# Shaping a two-helix minibinder against shikimate kinase

Shikimate kinase is a bacterial enzyme that phosphorylates shikimate on the route to the aromatic amino acids. The site considered here combined strands bearing hydrophobic side chains, a loop carrying an arginine, and helices rich in polar residues.

Target sequence: MSGTRQFHNIALIGFMGTGKSSVGHIVADQLRFSFLDTDELIESRRGKSISAIFSEEGEPAFREYERDLVLELASRNKTVISTGGGLGANTANVASLKEYSFVVCLWASPEKIWDRVRSQTHRPLLREADPLGKIRQLLAAREPFYKEADVLLNTEVRCLKEVAQQVLHQFQLAKTLYR

Starting binder sequence: SPSPLLRFLLRQRRIQRAVLRMLQRQLAQGGLSGATKRSLRYQIKLEKEPIADLTGIIAKREAQEAAAAQ

Predicted complex (target, then binder):
Amino acid sequence: MSGTRQFHNIALIGFMGTGKSSVGHIVADQLRFSFLDTDELIESRRGKSISAIFSEEGEPAFREYERDLVLELASRNKTVISTGGGLGANTANVASLKEYSFVVCLWASPEKIWDRVRSQTHRPLLREADPLGKIRQLLAAREPFYKEADVLLNTEVRCLKEVAQQVLHQFQLAKTLYR
Amino acid sequence: SPSPLLRFLLRQRRIQRAVLRMLQRQLAQGGLSGATKRSLRYQIKLEKEPIADLTGIIAKREAQEAAAAQ
């Protein structure tokens, strides 16, 4: 049956500072769905931080853990999946997420992302000579992957609760349109 | 000649506008209960929000791309 798509989960992708985890918790609470964060799950399973995985095993090992988890999550139902910022910057990962999830990209301009993250001390980005320029560079590199989401929601002007309400609305509409 | 991202944003707004038109046509049908009409009006209100938000992003991006083309 071509063109019919079934999904029982919601996956949130997007750059850091777009509120994926906070929005995801609100959405999960309202739907009575489970919530998981892919970065937290990987850390829990490996018994160490993502920073430690990078330094001890290398970035490719972490990307493989992300890929393995994405494949495993195909068996999940009624779950809101908050993804790490790099997970959604991979064509195969986004394609796999779409097989079992309604994929929402939470988006903001580089300027708004910088405004949100610069108030959070201890970010490695704050050590850059040009943090806004780095955000622009990283976001531009990731935008081709974000365009593969089912819907893109701007988070610049609305509070987290309102963004969550939009995710819920778009999820319910998609279930009707894709039936 | 819009960028790939601007083309994506324009497409998303076009999709949301089509959804809005569908909801408005449903509300205009006869024989709806009061509860159904209230639900549709709320859905229409919610659907207008991403259209407005995308319109703001699109306008900003169009200005940026026009300036960069100079």

Nothing was measured in the lab: all structures and binding effects are computational predictions. Residue numbers up to 70 belong to the binder, and those above 100 to the target. Each round made substitutions in the best design so far, called the reference, and was judged against it.

At the start, the binder's first helix placed F8 against K147 and L152 and reached Q170, L173 and L177 farther along. Its second helix met H169, Q166, V157, R158 and W107.

## The second helix beside Q166 and R158

Round 1 combined L9->R with L46->I, and predicted affinity fell sharply. L9, in the first helix, had no stable target contact, while L46 lay against H169 and formed a backbone hydrogen bond with Q166. The variant could not be placed reliably on the target, so there were no new contacts to explain the loss.

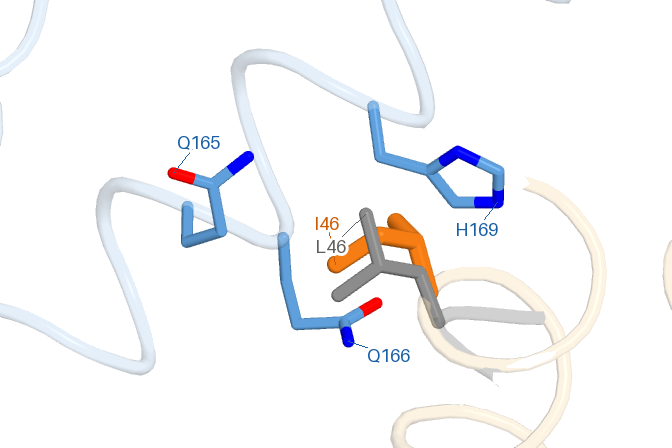
L46->I near target Q165, Q166 and H169, with the variant overlaid on the earlier pose, the old side chain in gray, the new one in orange and target residues in blue. The close-ups each come from a single predicted structure, whose polar contacts are dashed; a bond that most other predictions lack is treated as absent in the text.

Round 2 tried L9->K and E49->D, giving what was expected to be a much weaker binder. E49 had made a salt bridge with R158 and a hydrogen bond to Q166. The shorter aspartate might not reach both, and a charge at position 9 might disturb the binder, but again no dependable bound structure emerged.

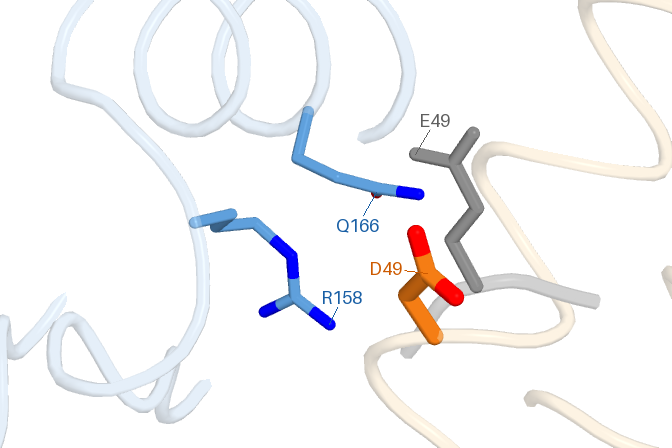
E49->D beside target R158 and Q166.

With L23->F and E49->Q in round 3, predicted affinity rose sharply. In the first helix, F23 settled against L173, where leucine had made no lasting contact. Q49 gave up the salt bridge but still lay against R158 and hydrogen bonded to Q166. Elsewhere, P4 met K147, F8 and Q12 reached V151, and M22 left L177. The larger ring may have covered more hydrophobic surface while glutamine preserved glutamate's reach, though their effects could not be separated. This variant became the reference.

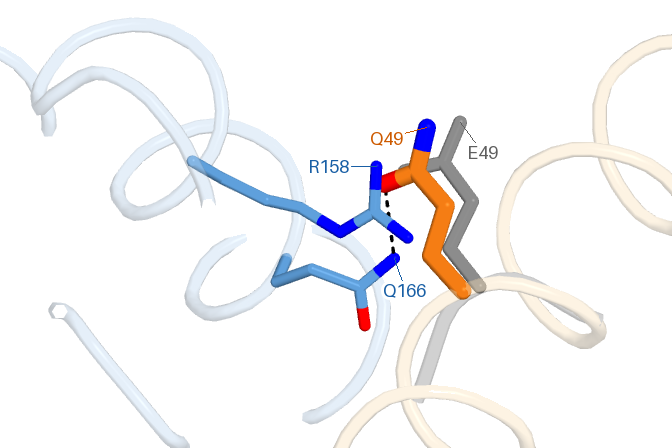
E49->Q beside target R158 and Q166.

## The target helix at H169 and Q170

Round 4 introduced Q16->R and Q43->K, and the result was expected to be a stronger binder. R16, in the first helix, kept the hydrogen bond to Q170 and also rested against that residue. In the second helix, K43 lay along H169, which glutamine had only grazed. Both new side chains have long nonpolar stems, which may have improved the fit. Q12 also traded its contacts with V151 and L152 for a hydrogen bond to the D150 backbone, and F8 left V151. Both substitutions were carried forward.

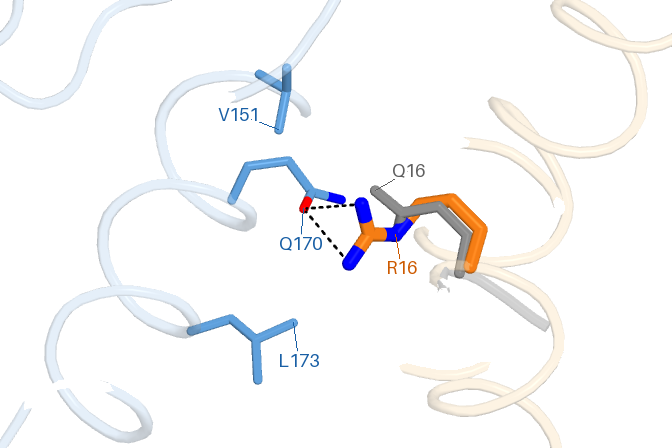
Q16->R with target V151, Q170 and L173.

## The surface around K147 and L152

Round 5 paired F8->L with R61->A, and predicted affinity dropped steeply. L8 still touched K147 and L152 and added E143 and Y146, but alanine removed the salt bridge from R61, late in the second helix, to E143. P4, L9 and Q12 also lost contacts. The missing ring, the missing charge pair or both could have been responsible.

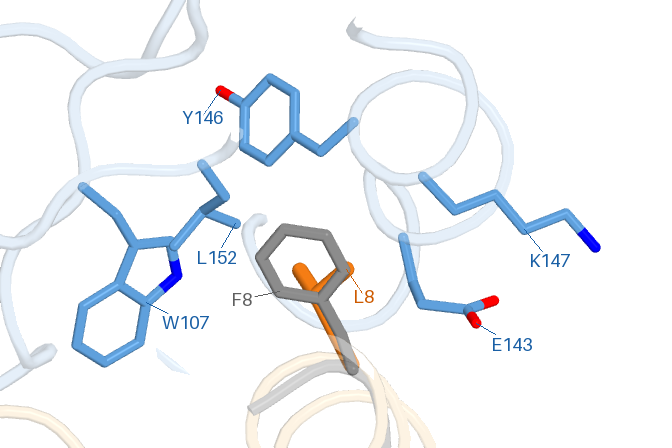
F8->L among target W107, E143, Y146, K147 and L152, with the old binder overlaid on the new pose.

The round 6 variant, with Q12->D and V19->L in the first helix, was expected to be a far weaker binder. Q12's hydrogen bond to the D150 backbone disappeared, and D12 only brushed V151 and L152. Aspartate is shorter, cannot donate a hydrogen bond to a backbone carbonyl, and may have been repelled by D150. L19, despite its greater size, made less contact with L173 than valine had.

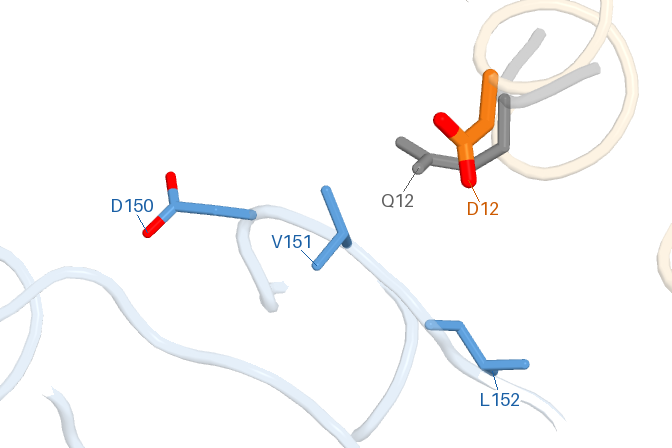
Q12->D next to target D150, V151 and L152.

Round 7 made L9->I and L46->T, and predicted affinity fell. L9 rested on L152 in the current reference, and isoleucine lost that contact. T46 preserved both the backbone hydrogen bond with Q166 and the contact with H169. Both new residues branch close to the backbone and suit helices less well than leucine, which may have added to the cost.

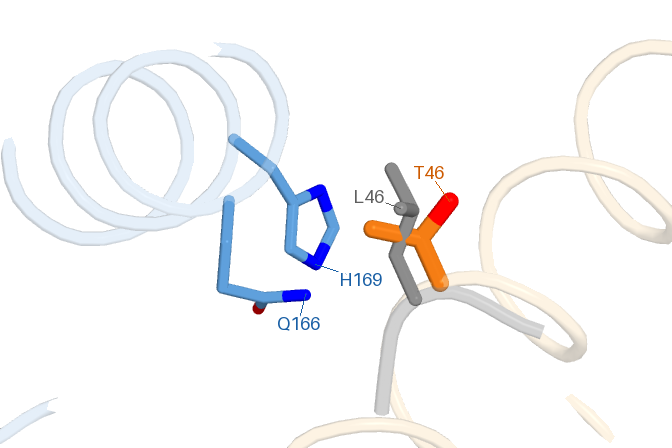
L46->T with target Q166 and H169.

In round 8, F8->W and Q12->Y brought a large fall in predicted affinity. W8 stayed against K147 and L152 and hydrogen bonded to the K147 backbone. Y12 exchanged the bond to D150 for one to the L152 backbone and lay on V151 and L152. Meanwhile, P4, L9 and R16 lost their packing against K147, L152 and Q170, respectively. Perhaps the bulkier rings made their own contacts at the expense of the rest of the helix.

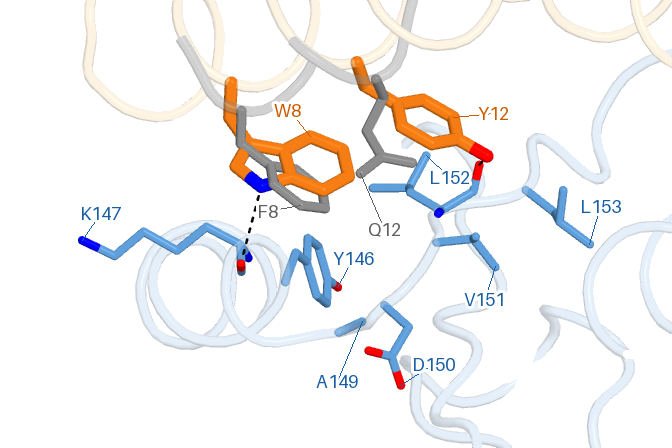
F8->W and Q12->Y with target residues including K147, D150, V151 and L152.

Round 9 brought L5->W and R16->H, and predicted affinity rose. Near the start of the first helix, L5 had touched only E143, whereas tryptophan spread across W107, E143, Y146, K147 and L152. H16 lost arginine's hydrogen bond and only skimmed Q170 and V151, while Q12 regained V151 and its bond to the L152 backbone. The broad indole ring plausibly suited this patch of aromatic rings and nonpolar stems, although it was not tested alone. The design with W5 and H16 became the reference.

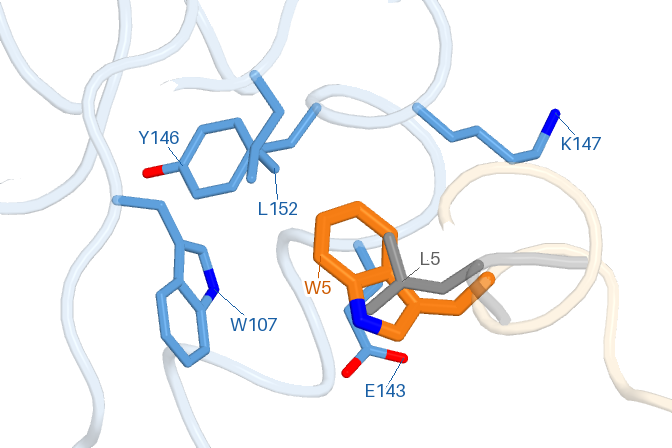
L5->W among target W107, E143, Y146, K147 and L152.

Round 10, with P4->S and W5->Y, left predicted affinity about the same. Serine touched K147 as proline had. Y5 kept only E143 as a packing partner but formed a hydrogen bond to W107, which may have offset its smaller footprint. The reference was retained.

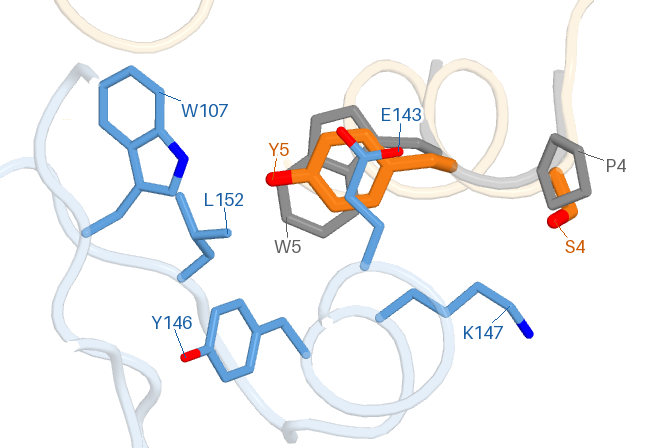
W5->Y and P4->S with target W107, E143, Y146, K147 and L152.

## The stretch from L152 to R158

After P4->A and P50->Q in round 11, predicted affinity was essentially unchanged. A4 maintained the contact with K147. In the second helix, P50 had rested on Q166, and glutamine instead hydrogen bonded to the L152 backbone. Q12 lost its packing on V151 and Q49 its bond to Q166, so gains and losses may have cancelled. Neither substitution was kept.

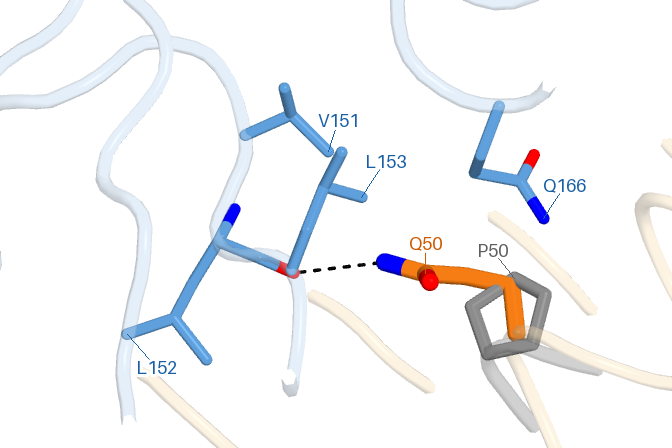
P50->Q near target V151, L152, L153 and Q166.

Round 12 combined L9->P with I57->V, and the variant was expected to be a much weaker binder. P9 lost leucine's contact with L152, and P4 slipped off K147. The smaller V57 still met W107 but no longer reached N154. Proline lacks the backbone hydrogen needed within a helix, so it may have distorted the segment carrying W5, F8 and Q12.

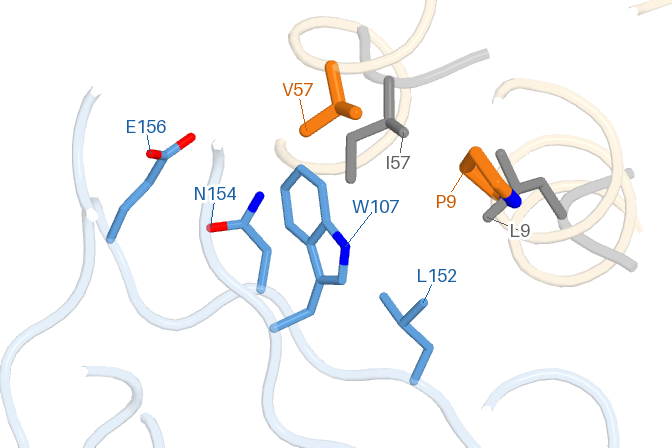
I57->V and L9->P with target W107, L152, N154 and E156.

Round 13 tested V19->A and P50->V, and predicted affinity held roughly steady. A19 scarcely reached L173, but F23, which had shifted away from that residue, returned to it and possibly compensated. V50 made only glancing contacts with L152, L153, Q166 and Q170, and Q49 lost its hydrogen bond to Q166. The reference stayed in place.

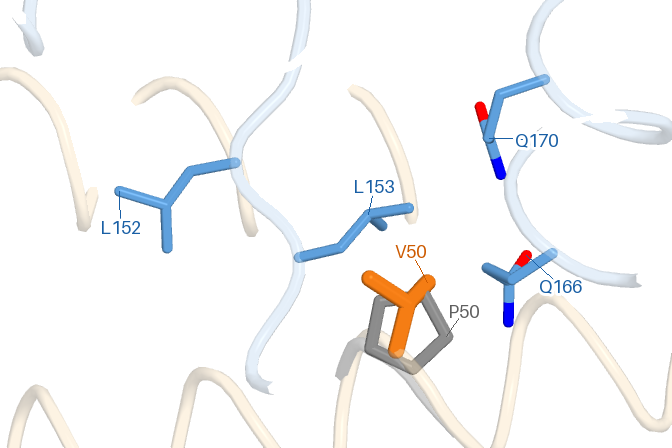
P50->V near target L152, L153, Q166 and Q170.

The pairing of K43->T and D53->L in round 14 was expected to give a weaker binder. T43 hardly reached H169, and L53 stayed against N154 but could not replace aspartate's salt bridge to R158. Y42 also lost a hydrogen bond to Q165, L46 left H169 and W5 left L152. New contacts from F8, Q12 and H16 apparently did not make up for the looser second helix.

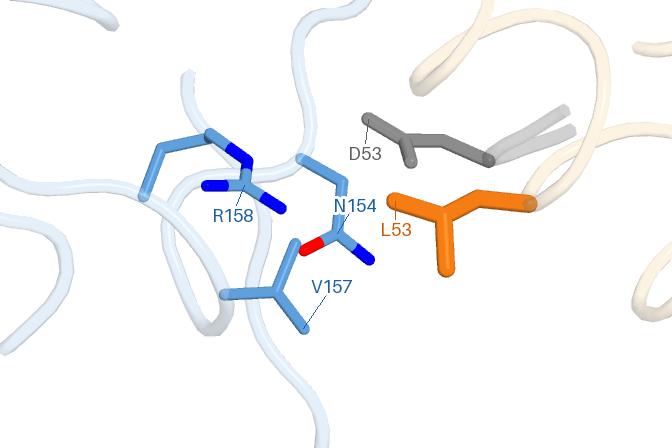
D53->L beside target N154, V157 and R158.

## The helix face at L173 and H169

Round 15 made L10->K and V19->A, with no appreciable change in predicted affinity. Neither leucine nor lysine at position 10 engaged the target consistently. As in round 13, alanine largely withdrew from L173 while F23 moved against it. Neither substitution was carried forward.

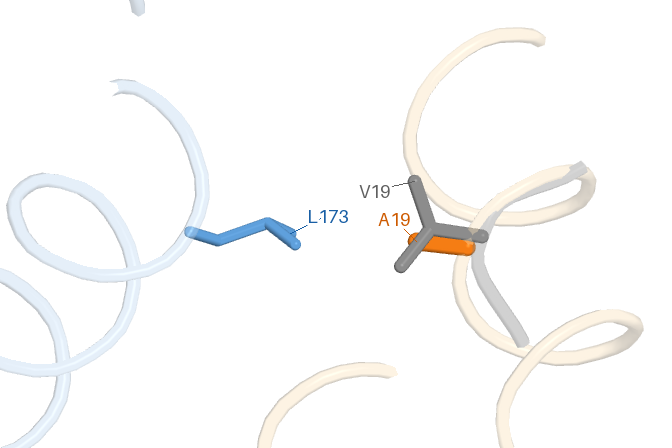
V19->A beside target L173.

In round 16, P4->E and K43->H also left predicted affinity about level. E4 lay against K147 without forming a salt bridge. H43 took over lysine's packing on H169, which E47 now leaned against too, suggesting that contact mattered more than a fixed positive charge at position 43. The reference was unchanged.

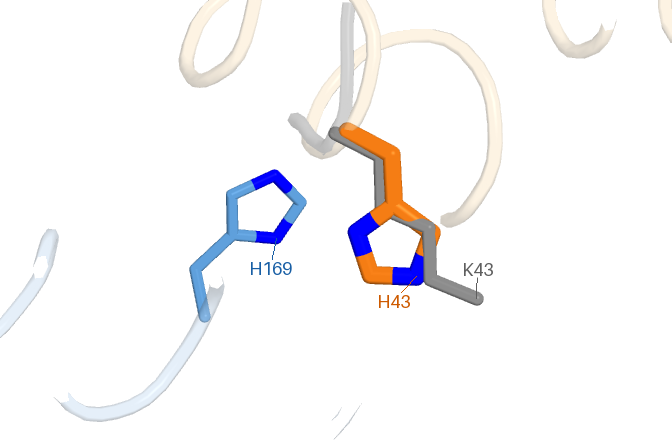
K43->H beside target H169.

## The interface as a whole

The best design in the series came from round 9 and was expected to be a far stronger binder than the start. It differed by L5->W, Q16->H, L23->F, Q43->K and E49->Q.

Final binder sequence: SPSPWLRFLLRQRRIHRAVLRMFQRQLAQGGLSGATKRSLRYKIKLEKQPIADLTGIIAKREAQEAAAAQ

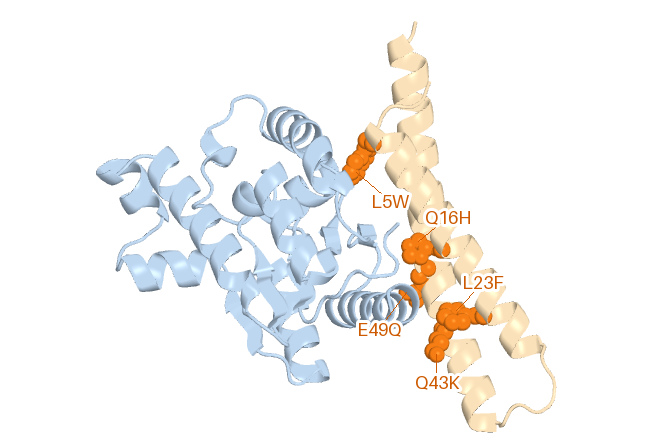
The final complex, with the target in pale blue, the binder in pale orange and side chains that differ from the start as orange spheres.

Because substitutions came in pairs, preferences at single positions remain inferences. On the first helix, the predictions favored an aromatic residue at position 5, either tryptophan or tyrosine, facing W107 and E143. They favored F8 and L9 against L152, glutamine at 12 to hydrogen bond with the target backbone, and phenylalanine at 23 near H169 and L173.

On the second helix, they favored lysine or histidine at 43 and leucine at 46 against H169, and glutamine at 49 between R158 and Q166. Isoleucine at 57 covered W107 and N154, flanked by salt bridges from D53 to R158 and from R61 to E143. Positions 4, 10 and 50 tolerated the changes tried, and 19 accepted alanine.

The predictions argued against replacing L9 with a charged residue, isoleucine or proline, against shrinking or enlarging F8 and Q12, and against removing the charges at 53 and 61. Overall, they favored side chains that covered the target's hydrophobic surface while leaving neighboring contacts intact.